Interviewer: The target is a bacterial antitoxin VbhA domain-containing protein: MNDIDARLSPDEVAQARERRLVAMHLQEIEGNPLDADDIAMFEMFEREGWSHERCRAHIMERAAIAKSARAAE

The starting binder is a nanobody: EVQLVESGGGVVQPGGSLRLSCAASGFTFSEYDMSWVRQAPGKGPEWVSSILLLGGRPLYADSVKGRFTISRDNSKNTLYLQMNSLRPEDTALYYCARDKGPYFPGEYDYSSQGTLVTVSS

Computed backbone of the complex, before any changes:
């Protein structure tokens, strides 16, 4: 059952952080490092223990807002 | 119900090409990071490639970089792996997987059954 307000366990948070750091390293090697805002976002997800579903929703919302802001100029 | 169904495997000579497809259903495909994983006989699973929502470019294992291309078509709910310049060591069961979380390669909550790719003369 998906529950967007559910929290990850401490072990799940540790795994999420480990995987994010690996993925960031791979992107950095390709010349595409995450910027400070992206890193802060992931650190907040990990600090708050957000479920994967909530994290995905936030990333999608942030992208949609950024697209709309550019179009409104 | 989440389903991932792959196709496109087969037998090919070294230097040949294959294109794998993975049809997704039962979830909003466009919202998930997706991966290809392979498992050679007698070996553990090996991550091959991921296409992430955040971070711009697909990721590849060193062993396939420059030869394989991952892509997705959200309008068709389909993930692809174009495999070029195939080598005998690419022989494996290939499956697609839905990543457990964003920026989360290596852990999956659903995977397909797999399609066999055999590279031999």
């Amino acid at each position: 059952m998906n529950d967007i307000d559910a929290r990850l366990s401490p072990d799940e948070v540790a795994q999420a952080r480990e995987r994010r750091l690996v993925a960031m390293h791979l992107q950095e090697i390709e010349g595409n490092p995450l910027d400070a805002d992206d890193i802060a976002m992931f650190e907040m997800f990990e600090r708050e223990g957000w479920s994967h579903e909530r994290c995905r929703a936030h990333i999608m919302e942030r992208a949609a807002i950024a697209k709309s802001a550019r179009a409104a100029e | 119900e989440v389903q991932l169904v792959e196709s496109g495997g087969g037998v090919v000579q070294p230097g040949g090409s294959l294109r794998l497809s993975c049809a997704a259903s039962g979830f909003t495909f466009s919202e998930y990071d997706m991966s290809w994983v392979r498992q050679a006989p007698g070996k553990g699973p090996e991550w091959v490639s991921s296409i992430l929502l955040l971070g711009g470019r697909p990721l590849y294992a060193d062993s396939v970089k420059g030869r394989f291309t991952i892509s997705r078509d959200n309008s068709k709910n389909t993930l692809y792996l174009q495999m070029n310049s195939l080598r005998p060591e690419d022989t494996a069961l290939y499956y697609c997987a839905r990543d457990k979380g964003p920026y989360f390669p290596g852990e999956y909550d659903y995977s397909s059954q797999g399609t066999l790719v055999t590279v031999s003369s």

Where do they meet?

Designer: On a mostly helical surface, where the target's hydrophobic Ala23, Met24, Leu26, Leu34 and Phe42 lie among polar residues such as Arg19, Gln27, Glu30 and Arg56. Every structure and outcome here is a model's prediction, not an experimental finding. Numbering runs sequentially along each chain, without an antibody scheme.

Interviewer: In the binder, Ser30→Phe/Glu31→Tyr/Tyr32→Asp/Leu54→Arg: good idea or bad idea?

Designer: Bad idea; predicted binding drops. Tyr32 normally hydrogen-bonds to target Arg56, and Leu54 rests against target Leu34, Asp38 and Phe42. Both become charged, which may spoil their packing, but the candidate has no reliable pose and no single substitution can be blamed.

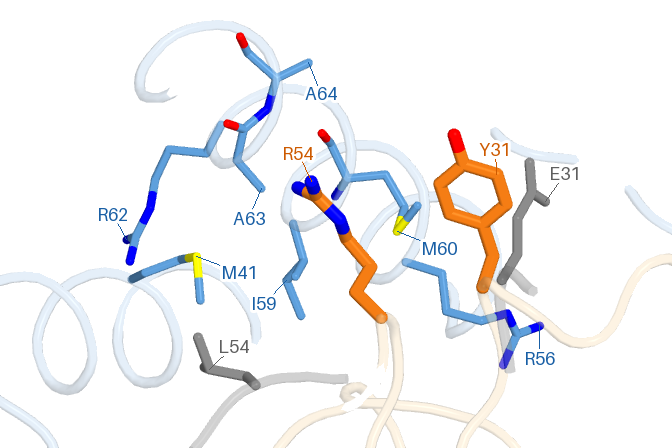
Leu54→Arg and Glu31→Tyr overlaid on the parent pose near target Met41, Arg56 and Met60, with old side chains gray, new ones orange and target residues blue. The close-ups each come from a single predicted structure, whose polar contacts are dashed; the text follows the consensus of the predictions, so the two can differ.

Interviewer: Does Leu53→Phe/Gly55→Met/Gly56→Tyr/Tyr103→Glu hold onto the target as well as before?

Designer: No, it is predicted to hold less well, and its placement is uncertain. The first three positions only graze the target in the parent sequence, whereas Tyr103 nestles among target Arg20, Ala23, Met24, Leu34 and Phe42. A carboxylate probably suits that largely greasy patch poorly.

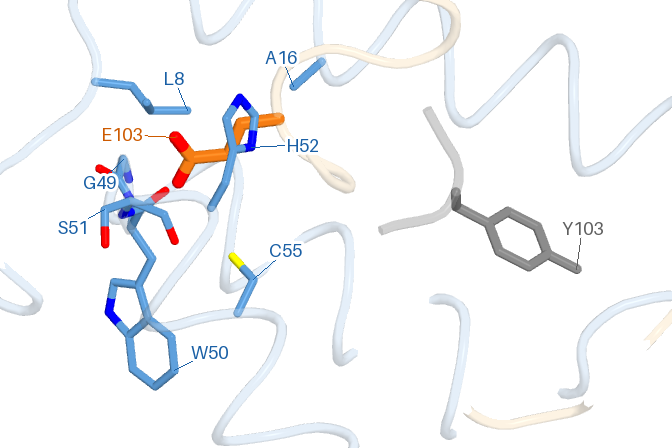
Tyr103→Glu overlaid on the parent pose, with target Ala16, Trp50 and His52.

Interviewer: Is the binder improved by Gly101→Ser?

Designer: It appears not; computed binding hardly changes. Gly101 only brushes target His52 and Arg56, and the model cannot say dependably what serine would touch.

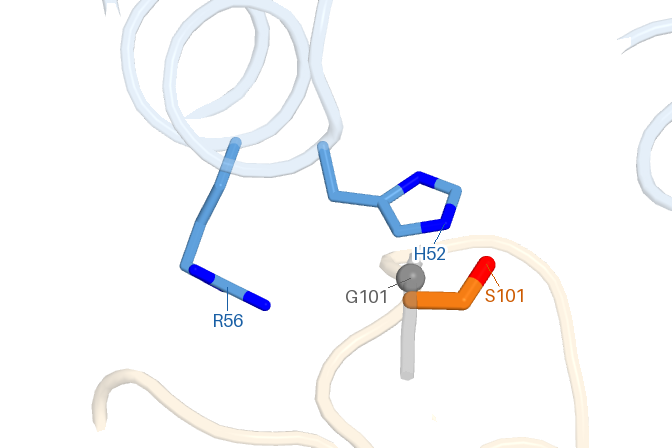
Gly101→Ser beside target His52 and Arg56.

Interviewer: I only have budget for candidates that improve binding. Does Arg57→Tyr qualify?

Designer: It doesn't; modelled binding goes down. Arg57 hydrogen-bonds through its backbone to target Gln27 and through its side chain to the backbone of target Glu30. A stiff ring may be unable to copy that reach, though no trustworthy pose confirms this.

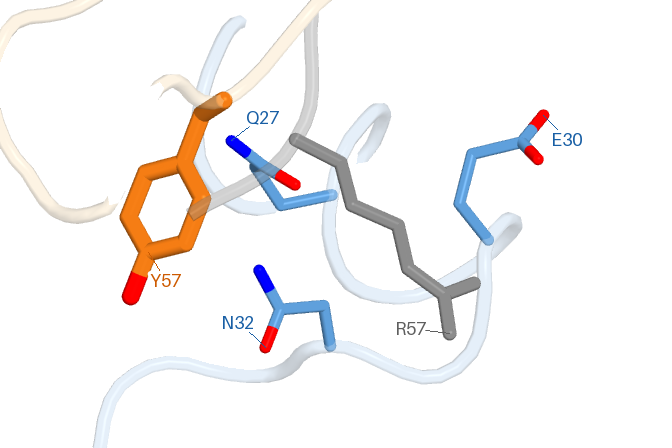
Arg57→Tyr overlaid on the parent pose near target Gln27, Glu30 and Asn32.

Interviewer: Is Tyr32→Trp/Phe104→Glu/Gly106→Tyr/Glu107→Tyr expected to increase affinity?

Designer: No; a decrease is expected. The candidate gives up the Phe104 ring, which lies against target Gln15, Ala16, Arg19 and His52, and the Glu107 charge that pairs with Arg19. It also alters Tyr32, a partner of target Arg56. Any of these could matter, and the new contacts are unresolved.

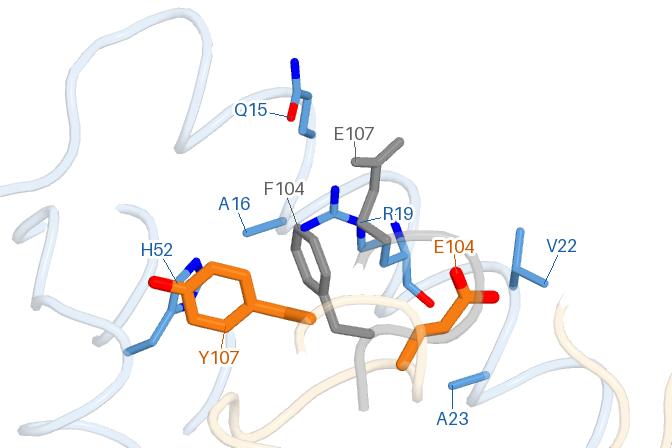
Phe104→Glu and Glu107→Tyr near target Gln15, Arg19 and His52.

Interviewer: Does Tyr32→Asp alone hurt binding?

Designer: Yes, it is predicted to hurt, leaving no clear pose. An acid near target Arg56 sounds attractive, but tyrosine offers both a hydrogen bond and a broad face for the arginine to lean on. Aspartate is probably too short to do both jobs.

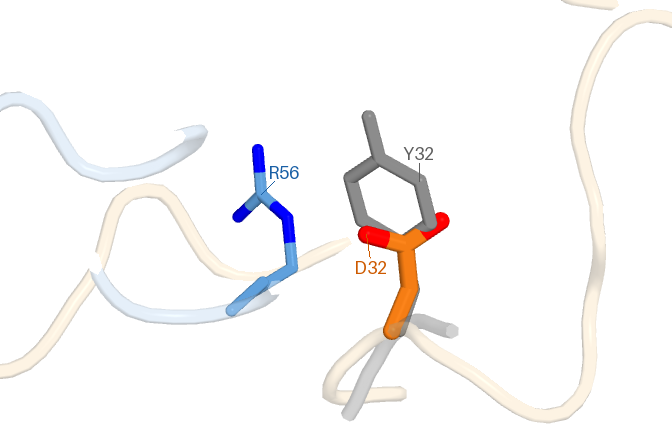
Tyr32→Asp overlaid on the parent pose beside target Arg56.

Interviewer: Arg57→Ala/Lys100→Ala: good idea or bad?

Designer: Neither, really. Predicted binding holds steady, although the pose is uncertain. Arg57 and Lys100 use their backbones to bond to target Gln27 and Arg56 respectively, which may explain why their long side chains seem dispensable.

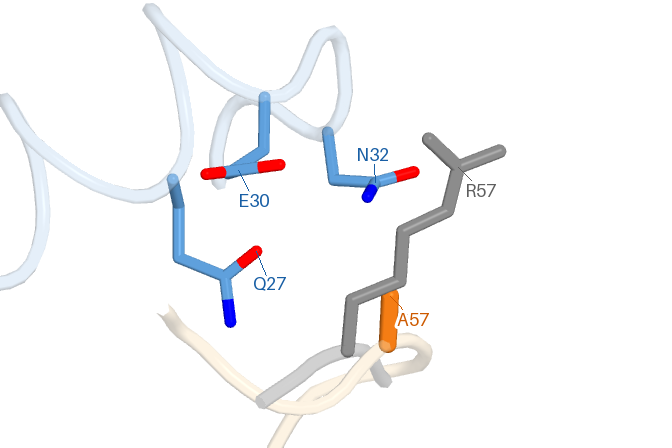
Arg57→Ala near target Gln27, Glu30 and Asn32.

Interviewer: With Pro105→Val, does the binder hold on as well as before?

Designer: Yes, about as well in the model. Proline touches target Ala23, while valine touches target His52. Binder Leu59 picks up Ala23, but Glu107 loses its salt bridge to target Arg19, so gains and losses may cancel. The starting design remains the parent sequence.

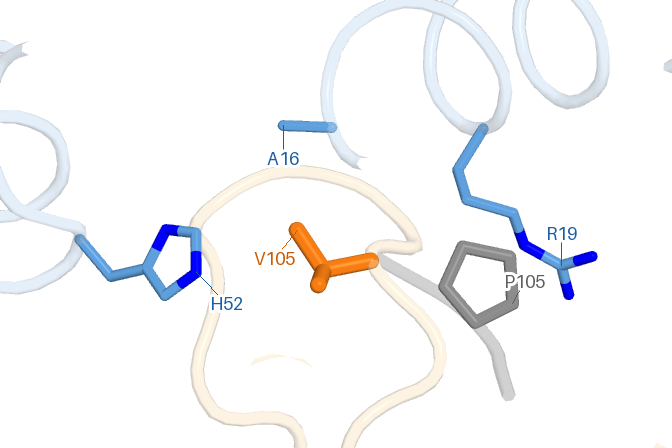
Pro105→Val near target Ala16, Arg19 and His52, with the parent overlaid on the new pose.

Interviewer: Is the binder improved by Leu54→Ile/Arg57→Ala/Leu59→Ile/Lys100→Ala?

Designer: It appears so; predicted binding rises, and this becomes the parent sequence. Ile54 keeps target Asp38 and Phe42, trading Leu34 for the target's Met41 and Ile59. The binder's own Ile59 adds target Ala23 to Leu26 and Gln27. Both alanines retain their backbone hydrogen bonds, and Ala57 meets target Asn32, though Tyr32 loses its bond to target Arg56. Since the alanines alone are neutral, the isoleucines plausibly help, but neither is isolated.

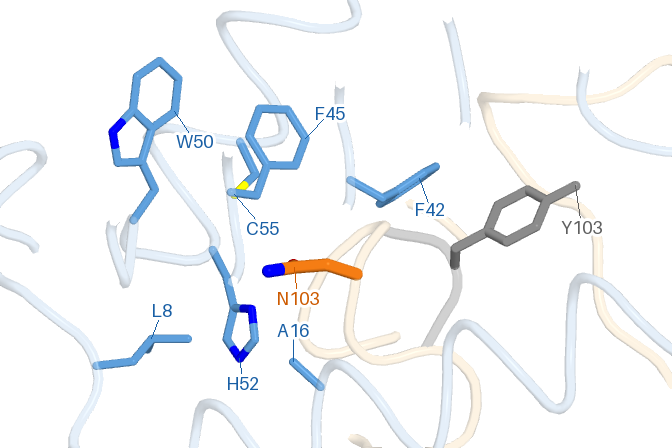
Tyr103→Asn overlaid on the starting pose, with target Phe42, Trp50 and His52.

Interviewer: And going back to the starting design, does Tyr103→Asn qualify for my budget?

Designer: It doesn't; predicted binding goes down. That candidate comes just before the isoleucine and alanine combination, so it is compared with the start. Its pose is unresolved, but small, polar asparagine probably cannot cover target Ala23, Met24, Leu34 and Phe42 as the ring does. The parent sequence keeps Tyr103 alongside Leu54→Ile/Arg57→Ala/Leu59→Ile/Lys100→Ala.

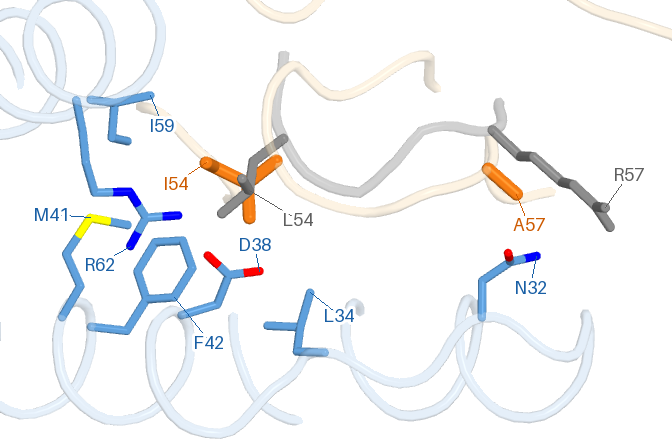
Leu54→Ile and Arg57→Ala near target Asn32, Asp38, Met41 and Phe42.

Interviewer: On that parent sequence, is Pro105→Ser expected to increase affinity?

Designer: Yes, a large increase is expected, and serine is carried forward. Position 105 keeps the backbone hydrogen bond it now makes to target Arg19 but leaves target Ala23. Neighbouring Phe104 takes up Ala23 and gains its own backbone bond to Arg19, releasing target Gln15 and Ala16. Tyr32 regains its bond to target Arg56, while Pro102 leaves target Ile59. Removing proline's constraint may let the loop settle more favorably.

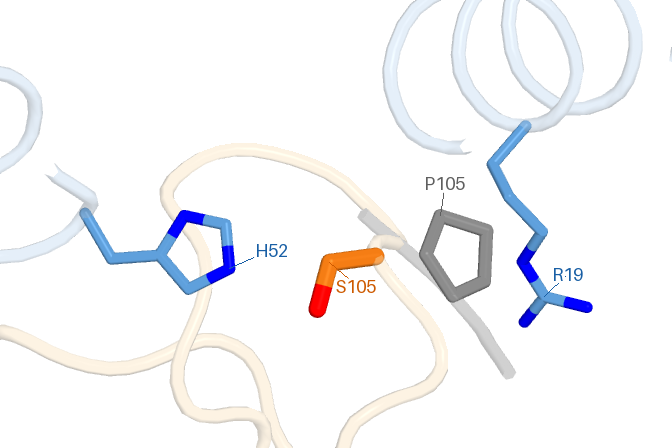
Pro105→Ser near target Arg19 and His52, with the parent overlaid on the new pose.

Interviewer: Does Ala57→Ile hurt binding?

Designer: Yes, severely, according to the prediction. Isoleucine touches target Glu30 and Asn32, but the backbone bond to target Gln27 disappears, and Ile54 loses target Met41. With alanine and flexible arginine tolerated and tyrosine disfavored, I infer that this position dislikes rigid bulk near the backbone.

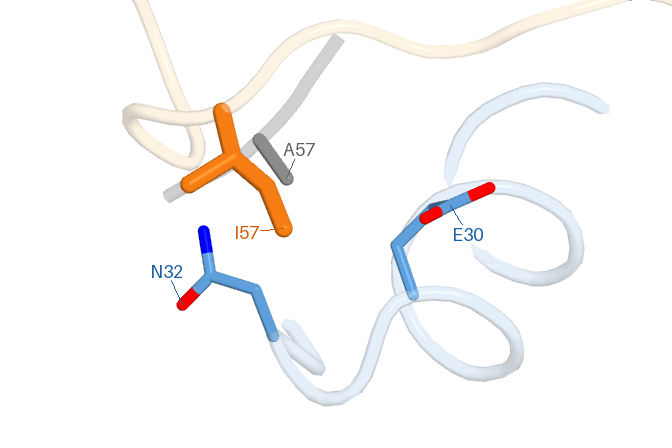
Ala57→Ile beside target Glu30 and Asn32.

Interviewer: Leu52→Asn: good idea or bad?

Designer: Bad idea; computed binding falls sharply. Leu52 only skims target Ala23 and Gln27, and asparagine makes no lasting contact. Nearby, Ile54 loses target Asp38 and Met41, while Ala57 exchanges its hydrogen bond to Gln27 for simple packing. The leucine may brace the loop for its neighbours.

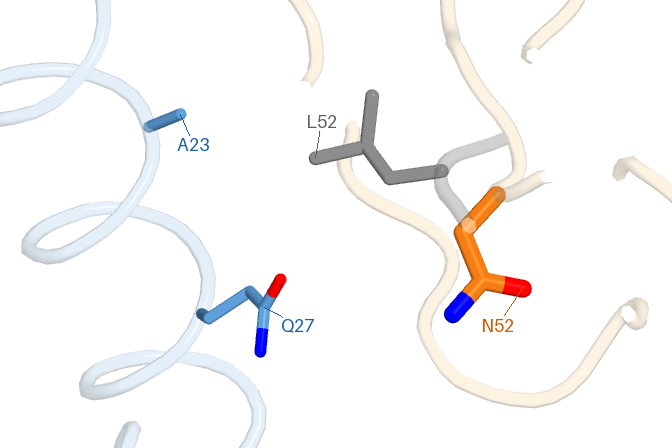
Leu52→Asn near target Ala23 and Gln27.

Interviewer: Does Pro58→Ile/Gly106→Gln hold on as well as the parent sequence?

Designer: Yes, and even better in the model, so both substitutions are kept. Where glycine hardly reaches target Arg19, Gln106 lies against it and makes a hydrogen bond. Position 58 still only grazes target Glu30. Leu52 gains target Gln27 and Leu53 gains target Arg56 and Ile59, although Ile54 loses target Met41 and Ala57 loses its Gln27 bond and target Asn32. Glutamine offers the more visible explanation, but replacing proline could contribute too.

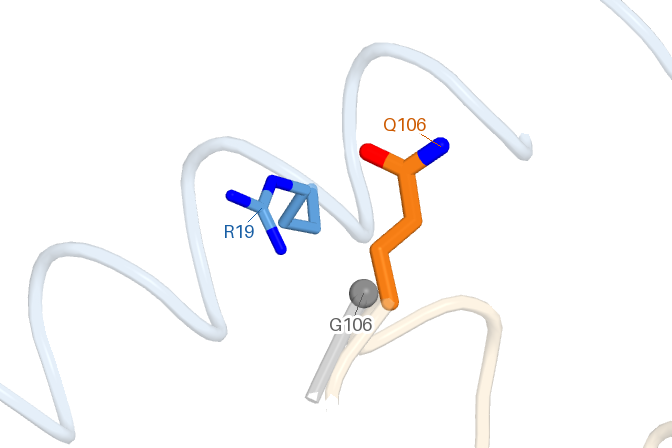
Gly106→Gln beside target Arg19.

Interviewer: Is the binder improved by Leu53→Trp/Ile59→Thr?

Designer: It appears not; predicted binding worsens greatly, with no dependable pose. Tryptophan may crowd the spot where Leu53 meets target Arg56 and Ile59. Threonine offers less hydrophobic surface than binder Ile59 to target Leu26 and Gln27. Either could be responsible.

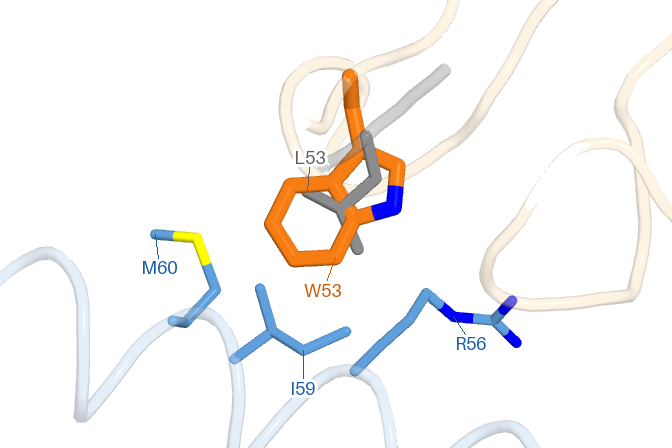
Leu53→Trp near target Arg56, Ile59 and Met60.

Interviewer: Does Leu52→Ser/Leu53→Val/Ile59→Trp/Tyr103→His earn a place in my budget?

Designer: It doesn't; modelled binding goes far down. In the parent sequence, binder Leu52, Ile59 and Tyr103 converge on target Gln27, with the tyrosine hydrogen-bonding to it. Changing them all while shortening Leu53 probably disrupts that cluster, though the new arrangement is unclear.

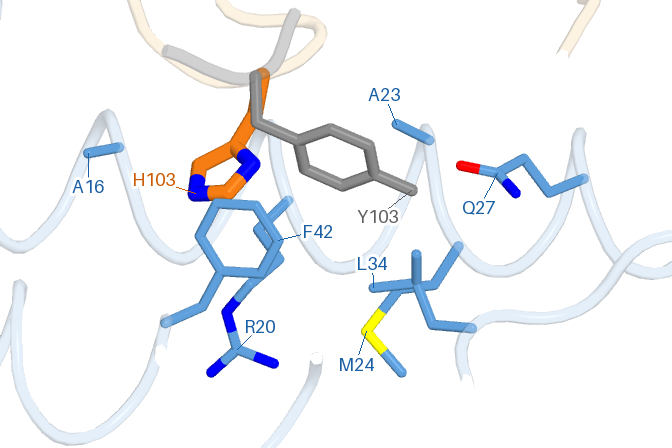
Tyr103→His overlaid on the parent pose near target Met24, Gln27, Leu34 and Phe42.

Interviewer: Is Glu31→Asp/Ile54→Tyr/Pro102→Gln/Tyr103→Phe expected to increase affinity?

Designer: No; a large decrease is expected. Glu31 rests on target Met60, Ile54 on target Leu34, Asp38 and Phe42, and Pro102 on target His52 and Cys55. All change shape, and position 103 loses its hydroxyl, possibly costing the bond to target Gln27. With simultaneous changes and no reliable pose, the cause stays open.

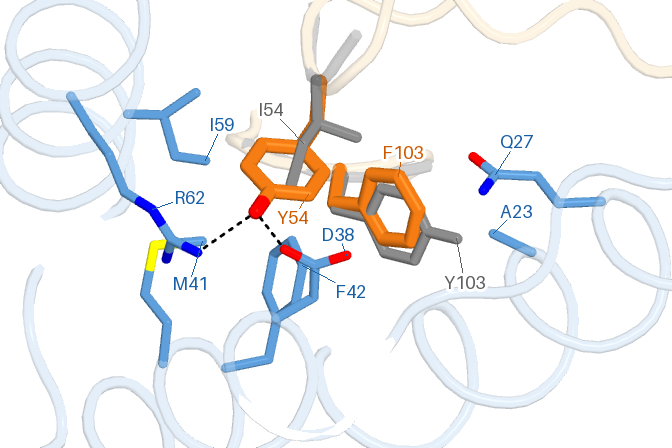
Tyr103→Phe and Ile54→Tyr near target Gln27, Asp38 and Phe42.

Interviewer: Does Glu31→Val/Pro102→Thr/Phe104→Ile/Glu107→Ser hurt binding?

Designer: Yes, predicted binding suffers badly. Phe104 spreads across target Arg19, Val22 and Ala23, while Pro102 and Glu107 both touch target His52, the glutamate also through a hydrogen bond. The replacements may loosen this loop's grip, but they cannot be placed with confidence.

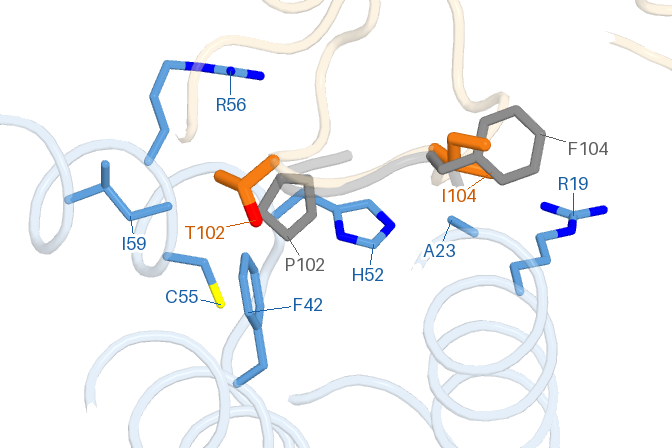
Pro102→Thr and Phe104→Ile near target Arg19, Ala23, His52 and Cys55.

Interviewer: Which design comes out best overall?

Designer: The one carrying Leu54→Ile/Arg57→Ala/Pro58→Ile/Leu59→Ile/Lys100→Ala/Pro105→Ser/Gly106→Gln. It is predicted to bind far better than the start, with a confidently modelled interface.

Its sequence is: EVQLVESGGGVVQPGGSLRLSCAASGFTFSEYDMSWVRQAPGKGPEWVSSILLIGGAIIYADSVKGRFTISRDNSKNTLYLQMNSLRPEDTALYYCARDAGPYFSQEYDYSSQGTLVTVSS

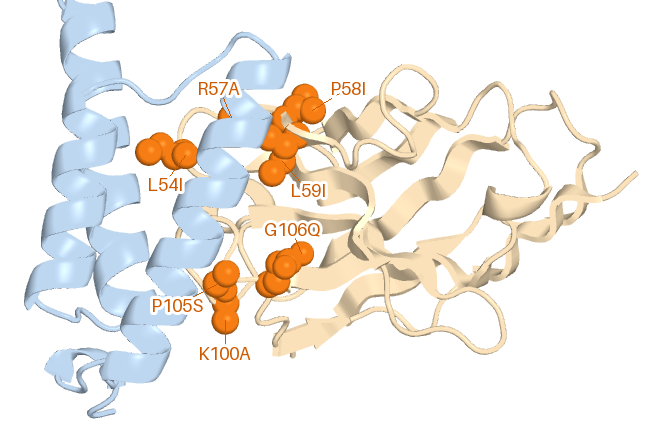
The whole final complex, with the target pale blue, the binder pale orange and side chains that differ from the start as orange spheres.

Interviewer: What does this target want from a binder?

Designer: The predictions favor tyrosine at binder position 103, covering the hydrophobic patch and bonding to target Gln27, and another at 32 against target Arg56. Around them they favor aliphatic side chains at binder positions 52, 53, 54 and 59, with a small alanine at 57.

Target Arg19 is best served by binder Phe104, Ser105 and Gln106, which combine packing with backbone and side-chain hydrogen bonds; serine is the clearest individual gain. Binder Pro102 and Glu107 meet target His52, and binder Lys65 keeps a salt bridge with target Glu30.

The predictions argue against short polar replacements at binder positions 32, 52 and 103, and against rigid bulk at 57. Large aromatics at 53, 54 or 59, and losing the ring at 104, also look unfavorable, though that evidence comes only from combined substitutions.